Target, a bacteriocin of the Lactococcin_972 family from Saccharomonospora: MRVKKLMASAVVAGALTTGVGALSVPAFAESAQAQGDVSTMACGVRAWEPTVSGGTLTGRTGRGGCTTRTTYLWSQVKRDINNWPDRVHGENYRTYVVNAYVDARGGCGPAARHYTEGWATSGGADESGHPWRC

Starting binder, a nanobody (VHH): DVQLQASGGGSVQAGGSLRLSCVASQNGVFSRPAGWYRQVPGSQRERVALIVFGRPHYAGSVEGRFTISRDNAKNSIYLQMNNLKPEDSAVYYCRALGGFDYWGQGTQVTVSS

Here is the predicted structure of the unmutated complex.
Amino acid sequence: MRVKKLMASAVVAGALTTGVGALSVPAFAESAQAQGDVSTMACGVRAWEPTVSGGTLTGRTGRGGCTTRTTYLWSQVKRDINNWPDRVHGENYRTYVVNAYVDARGGCGPAARHYTEGWATSGGADESGHPWRC
Amino acid sequence: DVQLQASGGGSVQAGGSLRLSCVASQNGVFSRPAGWYRQVPGSQRERVALIVFGRPHYAGSVEGRFTISRDNAKNSIYLQMNNLKPEDSAVYYCRALGGFDYWGQGTQVTVSS
């Protein structure tokens, strides 16, 4: 099982702006799309915490800092279910990419913990934090 | 609901072979990304082999020794493990990605010197 990562949003003023922006590079804005920048990471895969807009969950996965292609870059946005297999609410993939983003989208179900899992067939995987959504 | 049933683990001496099987309770499960993972106590679960749209992908440590295959008629995937090494000792899990994230129960592989 991989170690979970938590994303903080915001760069900018002070260490306490994590709710507004990231403290340093990479800066994570309030929107999921602004939080999806992989241009400064070492080669690998990163998954961002899901966001909700208009009842749609979005789970972003990115591959960045790489020089070789992966056959698939895959993202899934899931509901964390105690004592049951996690429900996949959405998935998406891209093919034959070096560095790229992919957004998995799905409809909200009940309010629960949700997360993004991403992986590349070339290697690398990540799992976001599991925030309450929907 | 989909259930995955893994089997074929056991004890073998180094250099030996084992074949793992994973059977899904419903049709079409293995037309989606599926594969084998392994875990040694105290370590993270490691991806060993995947089939993604019919194409196999392997961890570097097993490439050339392990072969993943799929039989859609039997709703099964397999892992043929040849030239086994003590480092291959682990609990092996099958996984399939569908409407839910399905895992089989583990099957123990033990390779002695």
């Amino acid at each position: 099982m991989r170690v979970k990562k938590l994303m903080a949003s915001a760069v900018v003023a002070g260490a306490l702006t994590t709710g507004v922006g990231a403290l340093s590079v990479p800066a994570f804005a309030e929107s999921a799309q602004a939080q999806g920048d992989v241009s400064t990471m070492a080669c690998g895969v990163r998954a961002w915490e899901p966001t909700v807009s208009g009842g749609t969950l979005t789970g972003r996965t990115g591959r960045g800092g790489c020089t070789t292609r992966t056959t698939y870059l895959w993202s899934q946005v899931k509901r964390d279910i105690n004592n049951w297999p996690d429900r996949v609410h959405g998935e998406n993939y891209r093919t034959y990419v070096v560095n790229a983003y992919v957004d998995a989208r799905g409809g909200c179900g009940p309010a629960a913990r949700h997360y993004t899992e991403g992986w590349a067939t070339s290697g690398g995987a990540d799992e976001s934090g599991h925030p309450w959504r929907c | 609901d989909v259930q995955l049933q893994a089997s074929g683990g056991g004890s073998v001496q180094a250099g030996g072979s084992l074949r793992l099987s994973c059977v899904a309770s419903q049709n079409g499960v293995f037309s989606r990304p599926a594969g084998w993972y392994r875990q040694v106590p105290g370590s993270q679960r490691e991806r060993v082999a995947l089939i993604v749209f019919g194409r196999p992908h392997y961890a570097g440590s097993v490439e050339g020794r392990f072969t993943i295959s799929r039989d859609n008629a039997k709703n099964s995937i397999y892992l043929q493990m040849n030239n086994l090494k003590p480092e291959d000792s682990a609990v092996y899990y099958c996984r399939a990605l569908g409407g839910f994230d399905y895992w089989g129960q583990g099957t123990q592989v033990t390779v002695s010197s």

The site is mostly a surface of strands. It has an aromatic patch (target Y72, W74, Y93 and W119), a group of charged residues (K78, E91 and E117), and an edge running from loop residues W84, P85 and D86 into R87 and V88. The nanobody starts with CDR1 and CDR2 against the aromatic patch and CDR3 along that edge. Its residues are numbered sequentially, not by an antibody scheme.

All the structures and binding outcomes here are computed, and none has been measured. Each variant makes one mutation in the running best, which at first is the starting nanobody.

## Variant 1: H57Y

Binder H57, in CDR2, rests against target T71 and T121. What happens when it becomes tyrosine?

Result: The modelled interface improves greatly, and H57Y enters the running best. Y57 keeps both contacts and also reaches target Y72. The larger ring probably covers this rim of the aromatic patch more fully.

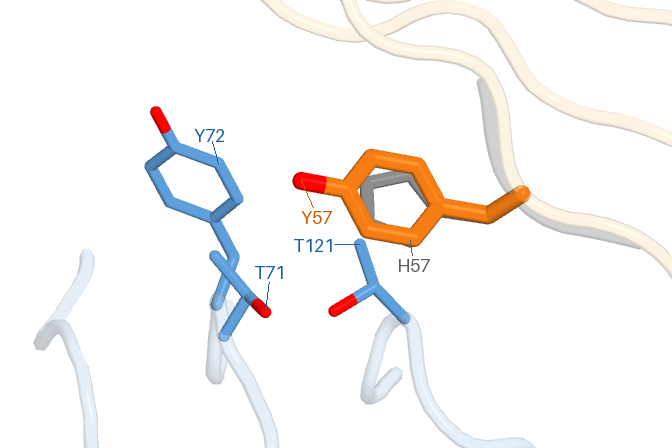
H57Y beside target T71, Y72 and T121, with the old binder laid onto the new pose; the old side chain is gray, the new one orange and the target's residues blue. Each close-up shows one of several predicted models, with close polar atoms joined by dashes; only those that persist from model to model count as bonds in the text.

## Variant 2: F53L

Binder F53, also in CDR2, lies against target Y72, W74 and Y93. How does leucine fare there?

Result: It comes out far behind in the prediction. L53 touches the same residues, so the contacts do not explain the drop. A flat ring may fit these aromatic neighbours better in this design.

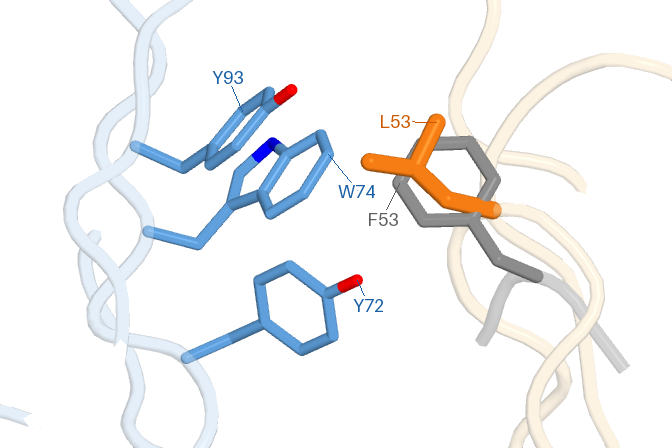
Close-up of F53L with target Y72, W74 and Y93.

## Variant 3: D101N

In CDR3, binder D101 forms a salt bridge with target K78 and a backbone hydrogen bond with D86, while sitting near the like-charged E117. What does neutral asparagine do?

Result: This variant is much less likely to bind, by the model, which finds no reliable pose for it. Losing the attraction to K78 seems to outweigh any relief from repulsion by E117.

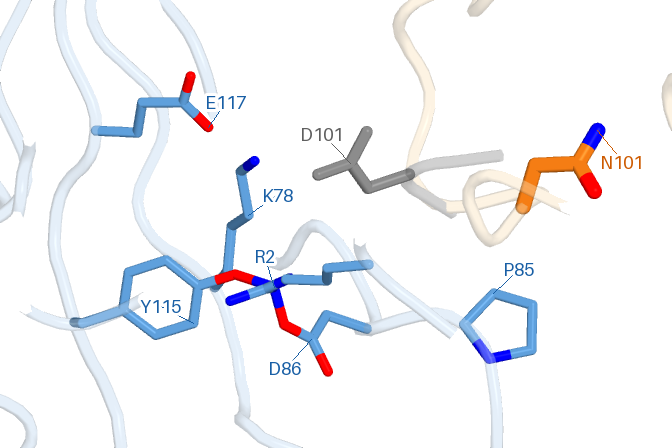
D101N laid onto the earlier design's pose, with target residues including K78, D86 and E117.

## Variant 4: Y102F

Binder Y102, at the end of CDR3, leans on target P85. What follows from removing its hydroxyl?

Result: The modelled interface deteriorates sharply. F102 still meets P85, but binder L97 loses its contact with target Q76. The hydroxyl may help position CDR3, though no contact shows how.

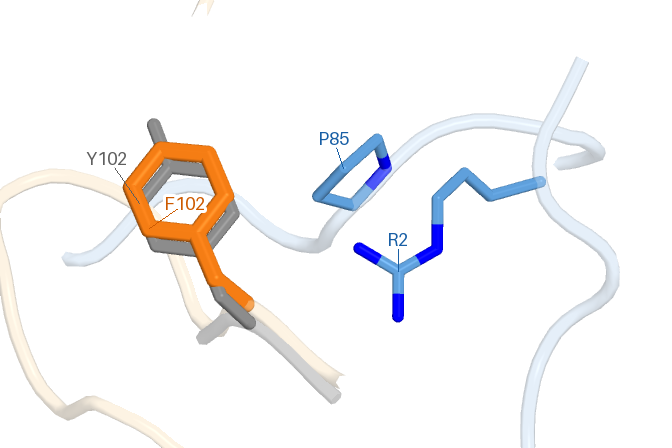
Close-up of Y102F with target R2 and P85.

## Variant 5: F53S

What if binder F53, set among target Y72, W74 and Y93, becomes a small, polar serine?

Result: F53S is predicted to be severely damaging, and the model cannot place the binder with confidence. Serine presumably offers too little nonpolar surface to cover the rings.

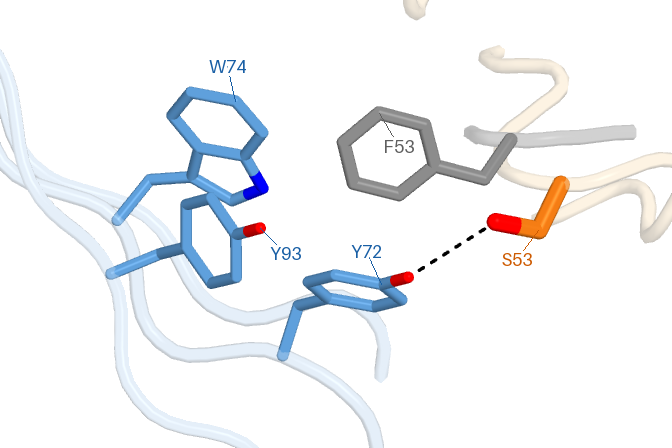
Close-up of F53S with target Y72, W74 and Y93.

## Variant 6: R32L

Binder R32, in CDR1, makes a salt bridge with target E91. How does swapping it for leucine play out?

Result: The mutation is predicted to destabilize the complex substantially. L32 has no consistent contact with the target, probably because it lacks both the reach and the positive charge to engage E91.

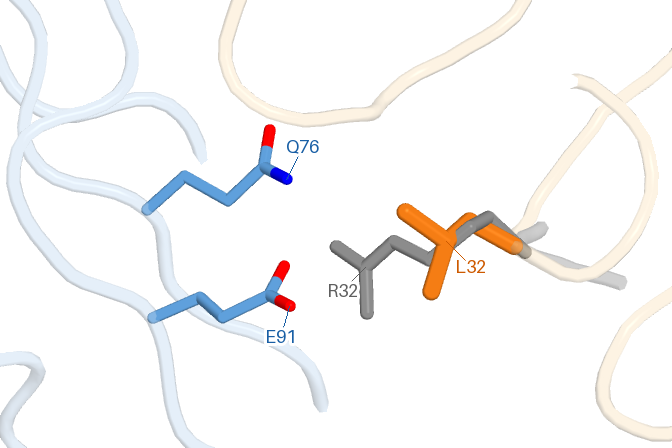
Close-up of R32L with target Q76 and E91.

## Variant 7: Y57S

Binder Y57 touches target T71, Y72 and T121. What is the effect of serine, which has a hydroxyl but no ring?

Result: The variant falls far behind in the prediction and has no dependable pose. This suggests that a hydroxyl alone cannot replace the ring's packing.

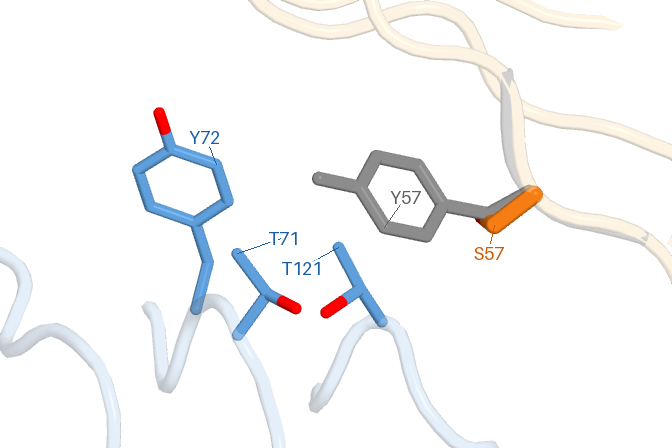
Y57S laid onto the earlier design's pose, with target T71, Y72 and T121.

## Variant 8: R95H

Binder R95, at the base of CDR3, forms a salt bridge with target E117 and lies near the positive K78. What does histidine change?

Result: By the model, binding becomes far less likely, and the binder's placement is uncertain. Histidine is shorter and mostly uncharged at neutral pH, so it probably cannot maintain the bridge to E117.

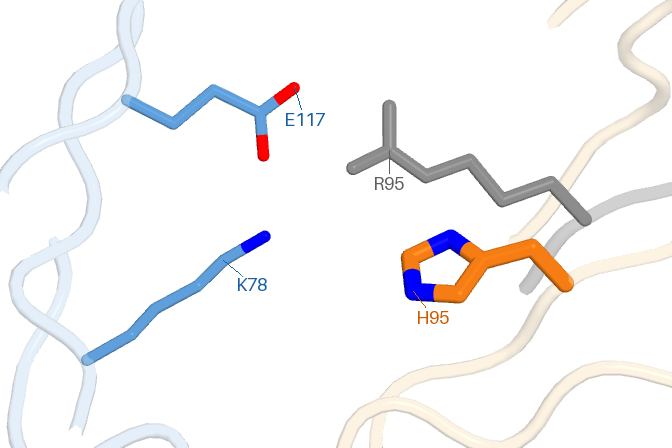
Close-up of R95H with target K78 and E117.

## Variant 9: G99S

The backbone of binder G99, in CDR3, hydrogen-bonds to target R87 and to the backbone of V88. What happens when this position gains a serine side chain?

Result: G99S is predicted to be advantageous and joins H57Y in the running best. S99 keeps the bond to V88 and loses the one to R87, so the contacts do not account for the gain. Serine is less flexible than glycine and may steady the loop.

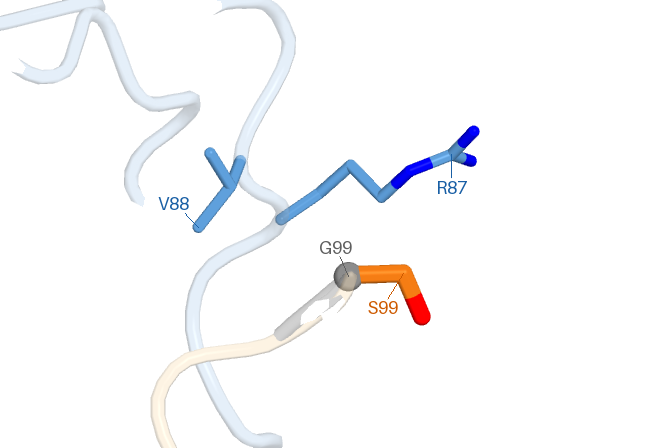
Close-up of G99S with target R87 and V88.

## Variant 10: Y57T

How does threonine, small and branched, compare with binder Y57 against target T71, Y72 and T121?

Result: The modelled interface deteriorates badly, and no trustworthy pose emerges. Like serine, threonine is probably too short to cover the surface that the ring does.

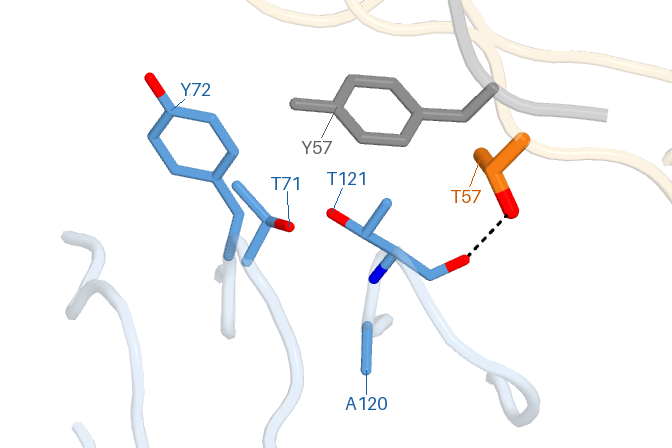
Close-up of Y57T with target T71, Y72, A120 and T121.

## Variant 11: F100V

Binder F100, in CDR3, nestles against target W84, P85, D86 and R87. What does valine do in its place?

Result: A large destabilization of the complex is predicted, with no well-defined pose. Valine is hydrophobic too, but it likely cannot span this stretch of the target as a broad ring can.

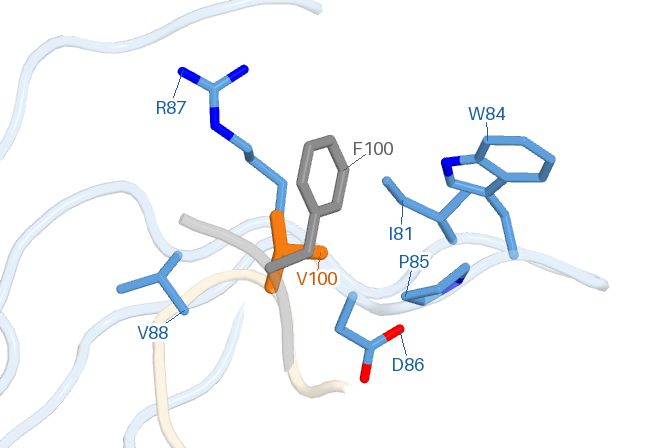
F100V laid onto the earlier design's pose, with target I81 and W84 through V88.

## Variant 12: P33I

Binder P33, in CDR1, sits against target W74 and W119. What comes of changing it to isoleucine?

Result: This variant comes out ahead in the prediction, so the running best now carries H57Y, G99S and P33I. I33 touches the same tryptophans, while contacts from binder L97 to target W119 and from binder F100 to target D86 drop away. Isoleucine may fill the space against the tryptophans more snugly, though the contacts alone do not show this.

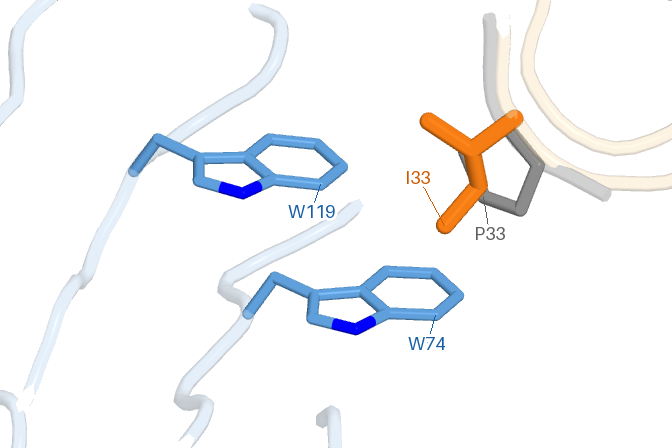
Close-up of P33I with target W74 and W119.

## Variant 13: Y57P

In the current running best, binder Y57 contacts target T71 and T121. What if it becomes proline?

Result: The model rates Y57P as highly damaging. P57 makes no lasting target contact. Neighbouring binder Y58 now touches T121, and binder Q44 loses target L6. Proline removes the aromatic ring and may also distort the CDR2 backbone, and Y58 evidently does not compensate.

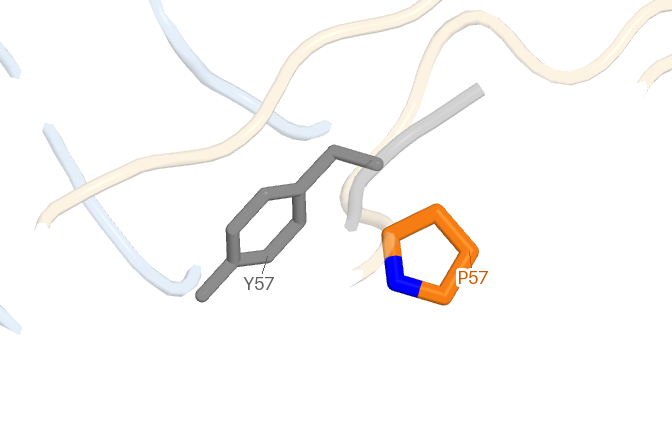
Close-up of Y57P, with the old binder laid onto the new pose.

## Variant 14: D101E

Binder D101 pairs with target K78 and bonds to the backbone of D86, close to E117. How does glutamate, with the same charge and a longer reach, perform?

Result: The variant is less likely to bind, by the model. E101 keeps the salt bridge and backbone bond and adds a hydrogen bond to target Y115, but its charge now lies near D86 as well as E117, and the pose shifts. Together with D101N, this suggests that both charge and length matter here.

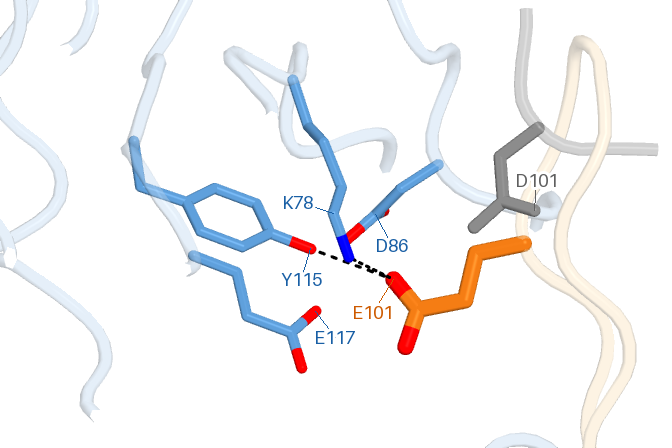
Close-up of D101E with target K78, D86, Y115 and E117.

## Variant 15: F53L

Binder F53 still meets target Y72, W74 and Y93. How does leucine fare now that S99 and I33 are present?

Result: This time F53L is predicted to be tolerated, ending about level with the running best, which keeps F53. L53 touches Y72 and W74 but not Y93. The contacts do not explain the contrast with variant 2, but the intervening mutations may have made the interface less dependent on this ring.

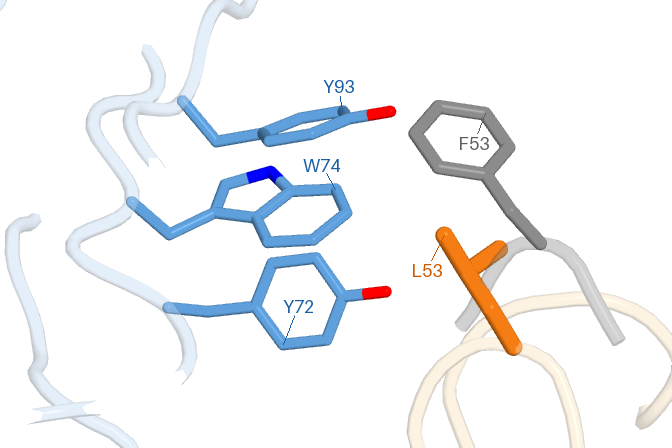
Close-up of F53L with target Y72, W74 and Y93.

## Variant 16: F53M

What about flexible methionine in place of binder F53, against the same target Y72, W74 and Y93?

Result: The modelled interface is essentially unchanged in quality, and F53 stays. Like leucine, M53 contacts Y72 and W74 and misses Y93. In this background, a sizeable nonpolar side chain appears to be enough.

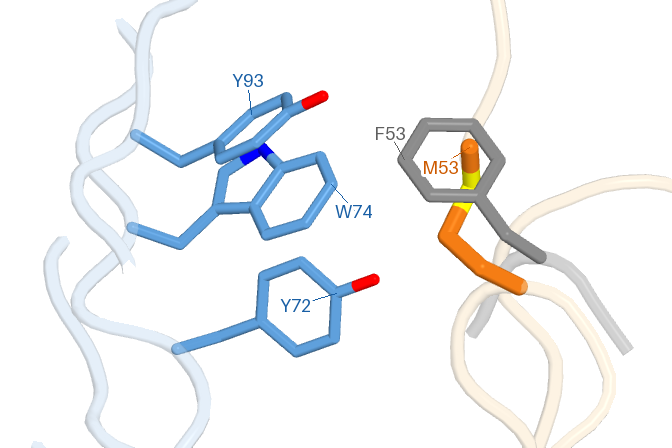
Close-up of F53M with target Y72, W74 and Y93.

## Variant 17: L97D

Binder L97, in CDR3, rests on target Q76. What does a negatively charged aspartate do there?

Result: L97D is predicted to destabilize the complex. D97 hydrogen-bonds to Q76 but sits near the negative target E91. Elsewhere, binder R45 gains a hydrogen bond to the backbone of target V3, and binder D101 packs against target K78. Repulsion and the loss of leucine's nonpolar surface probably outweigh these additions.

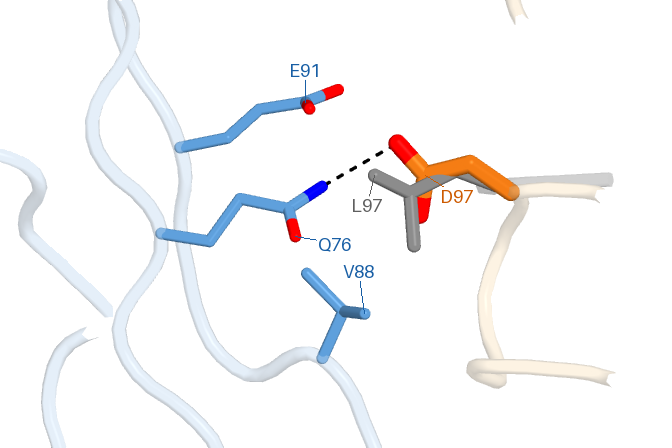
Close-up of L97D with target Q76, V88 and E91.

## Variant 18: F100Y

Binder F100 now lies against target W84, P85 and R87. What is the effect of adding a hydroxyl to its ring?

Result: The prediction puts F100Y about even with the running best, and it is not carried forward. Y100 keeps the same partners. Binder S99 regains a backbone hydrogen bond to target R87, while binder Q44 loses target L6. Given the valine result, the ring seems to be what counts.

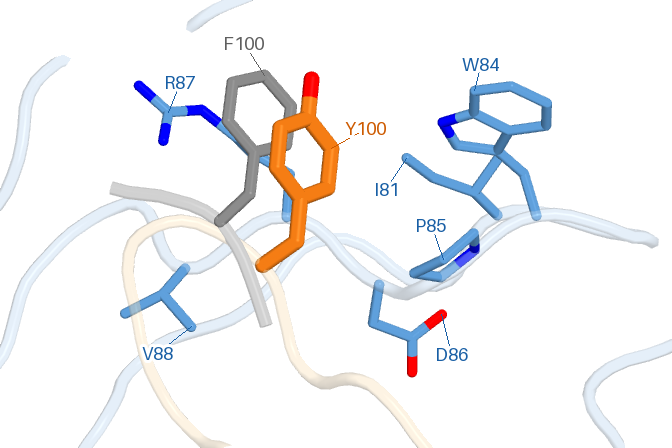
Close-up of F100Y with target I81 and W84 through V88.

## The final design

The best design overall carries P33I, H57Y and G99S. It comes out far ahead of the starting nanobody in the prediction, and its interface is modelled with confidence.

Final sequence: DVQLQASGGGSVQAGGSLRLSCVASQNGVFSRIAGWYRQVPGSQRERVALIVFGRPYYAGSVEGRFTISRDNAKNSIYLQMNNLKPEDSAVYYCRALGSFDYWGQGTQVTVSS

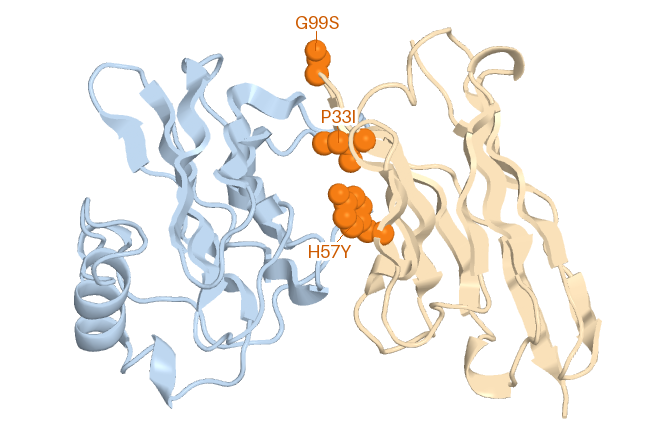
The whole final complex, with the target in pale blue, the binder in pale orange and the side chains that differ from the start as orange spheres.

## What does this target want from a binder?

The predictions favor substantial nonpolar side chains over the target's aromatic patch. Isoleucine is preferred to proline at binder position 33, against target W74 and W119. Tyrosine is the best residue tried at 57, against T71 and T121. At 53, phenylalanine is the safest choice, since leucine and methionine match it only in the later background. Binder L50 and V52 also cover the patch but are untested.

They also favor matched charges, with binder R32 facing target E91, R95 facing E117 and a short, acidic D101 facing K78. Along the target's W84 to V88 edge, the model prefers serine to glycine at binder position 99, phenylalanine or tyrosine at 100, and tyrosine at 102. Leucine at 97 suits target Q76 better than aspartate does.

The changes to avoid, by these predictions, are small side chains at 53, 57 or 100, proline at 57, loss of the hydroxyl at 102, and neutralizing any of the salt-bridge partners. Extra hydrogen bonds are no guarantee of better predicted binding, as both D101E and L97D gain them yet fall behind while bringing a negative charge near an acidic target residue.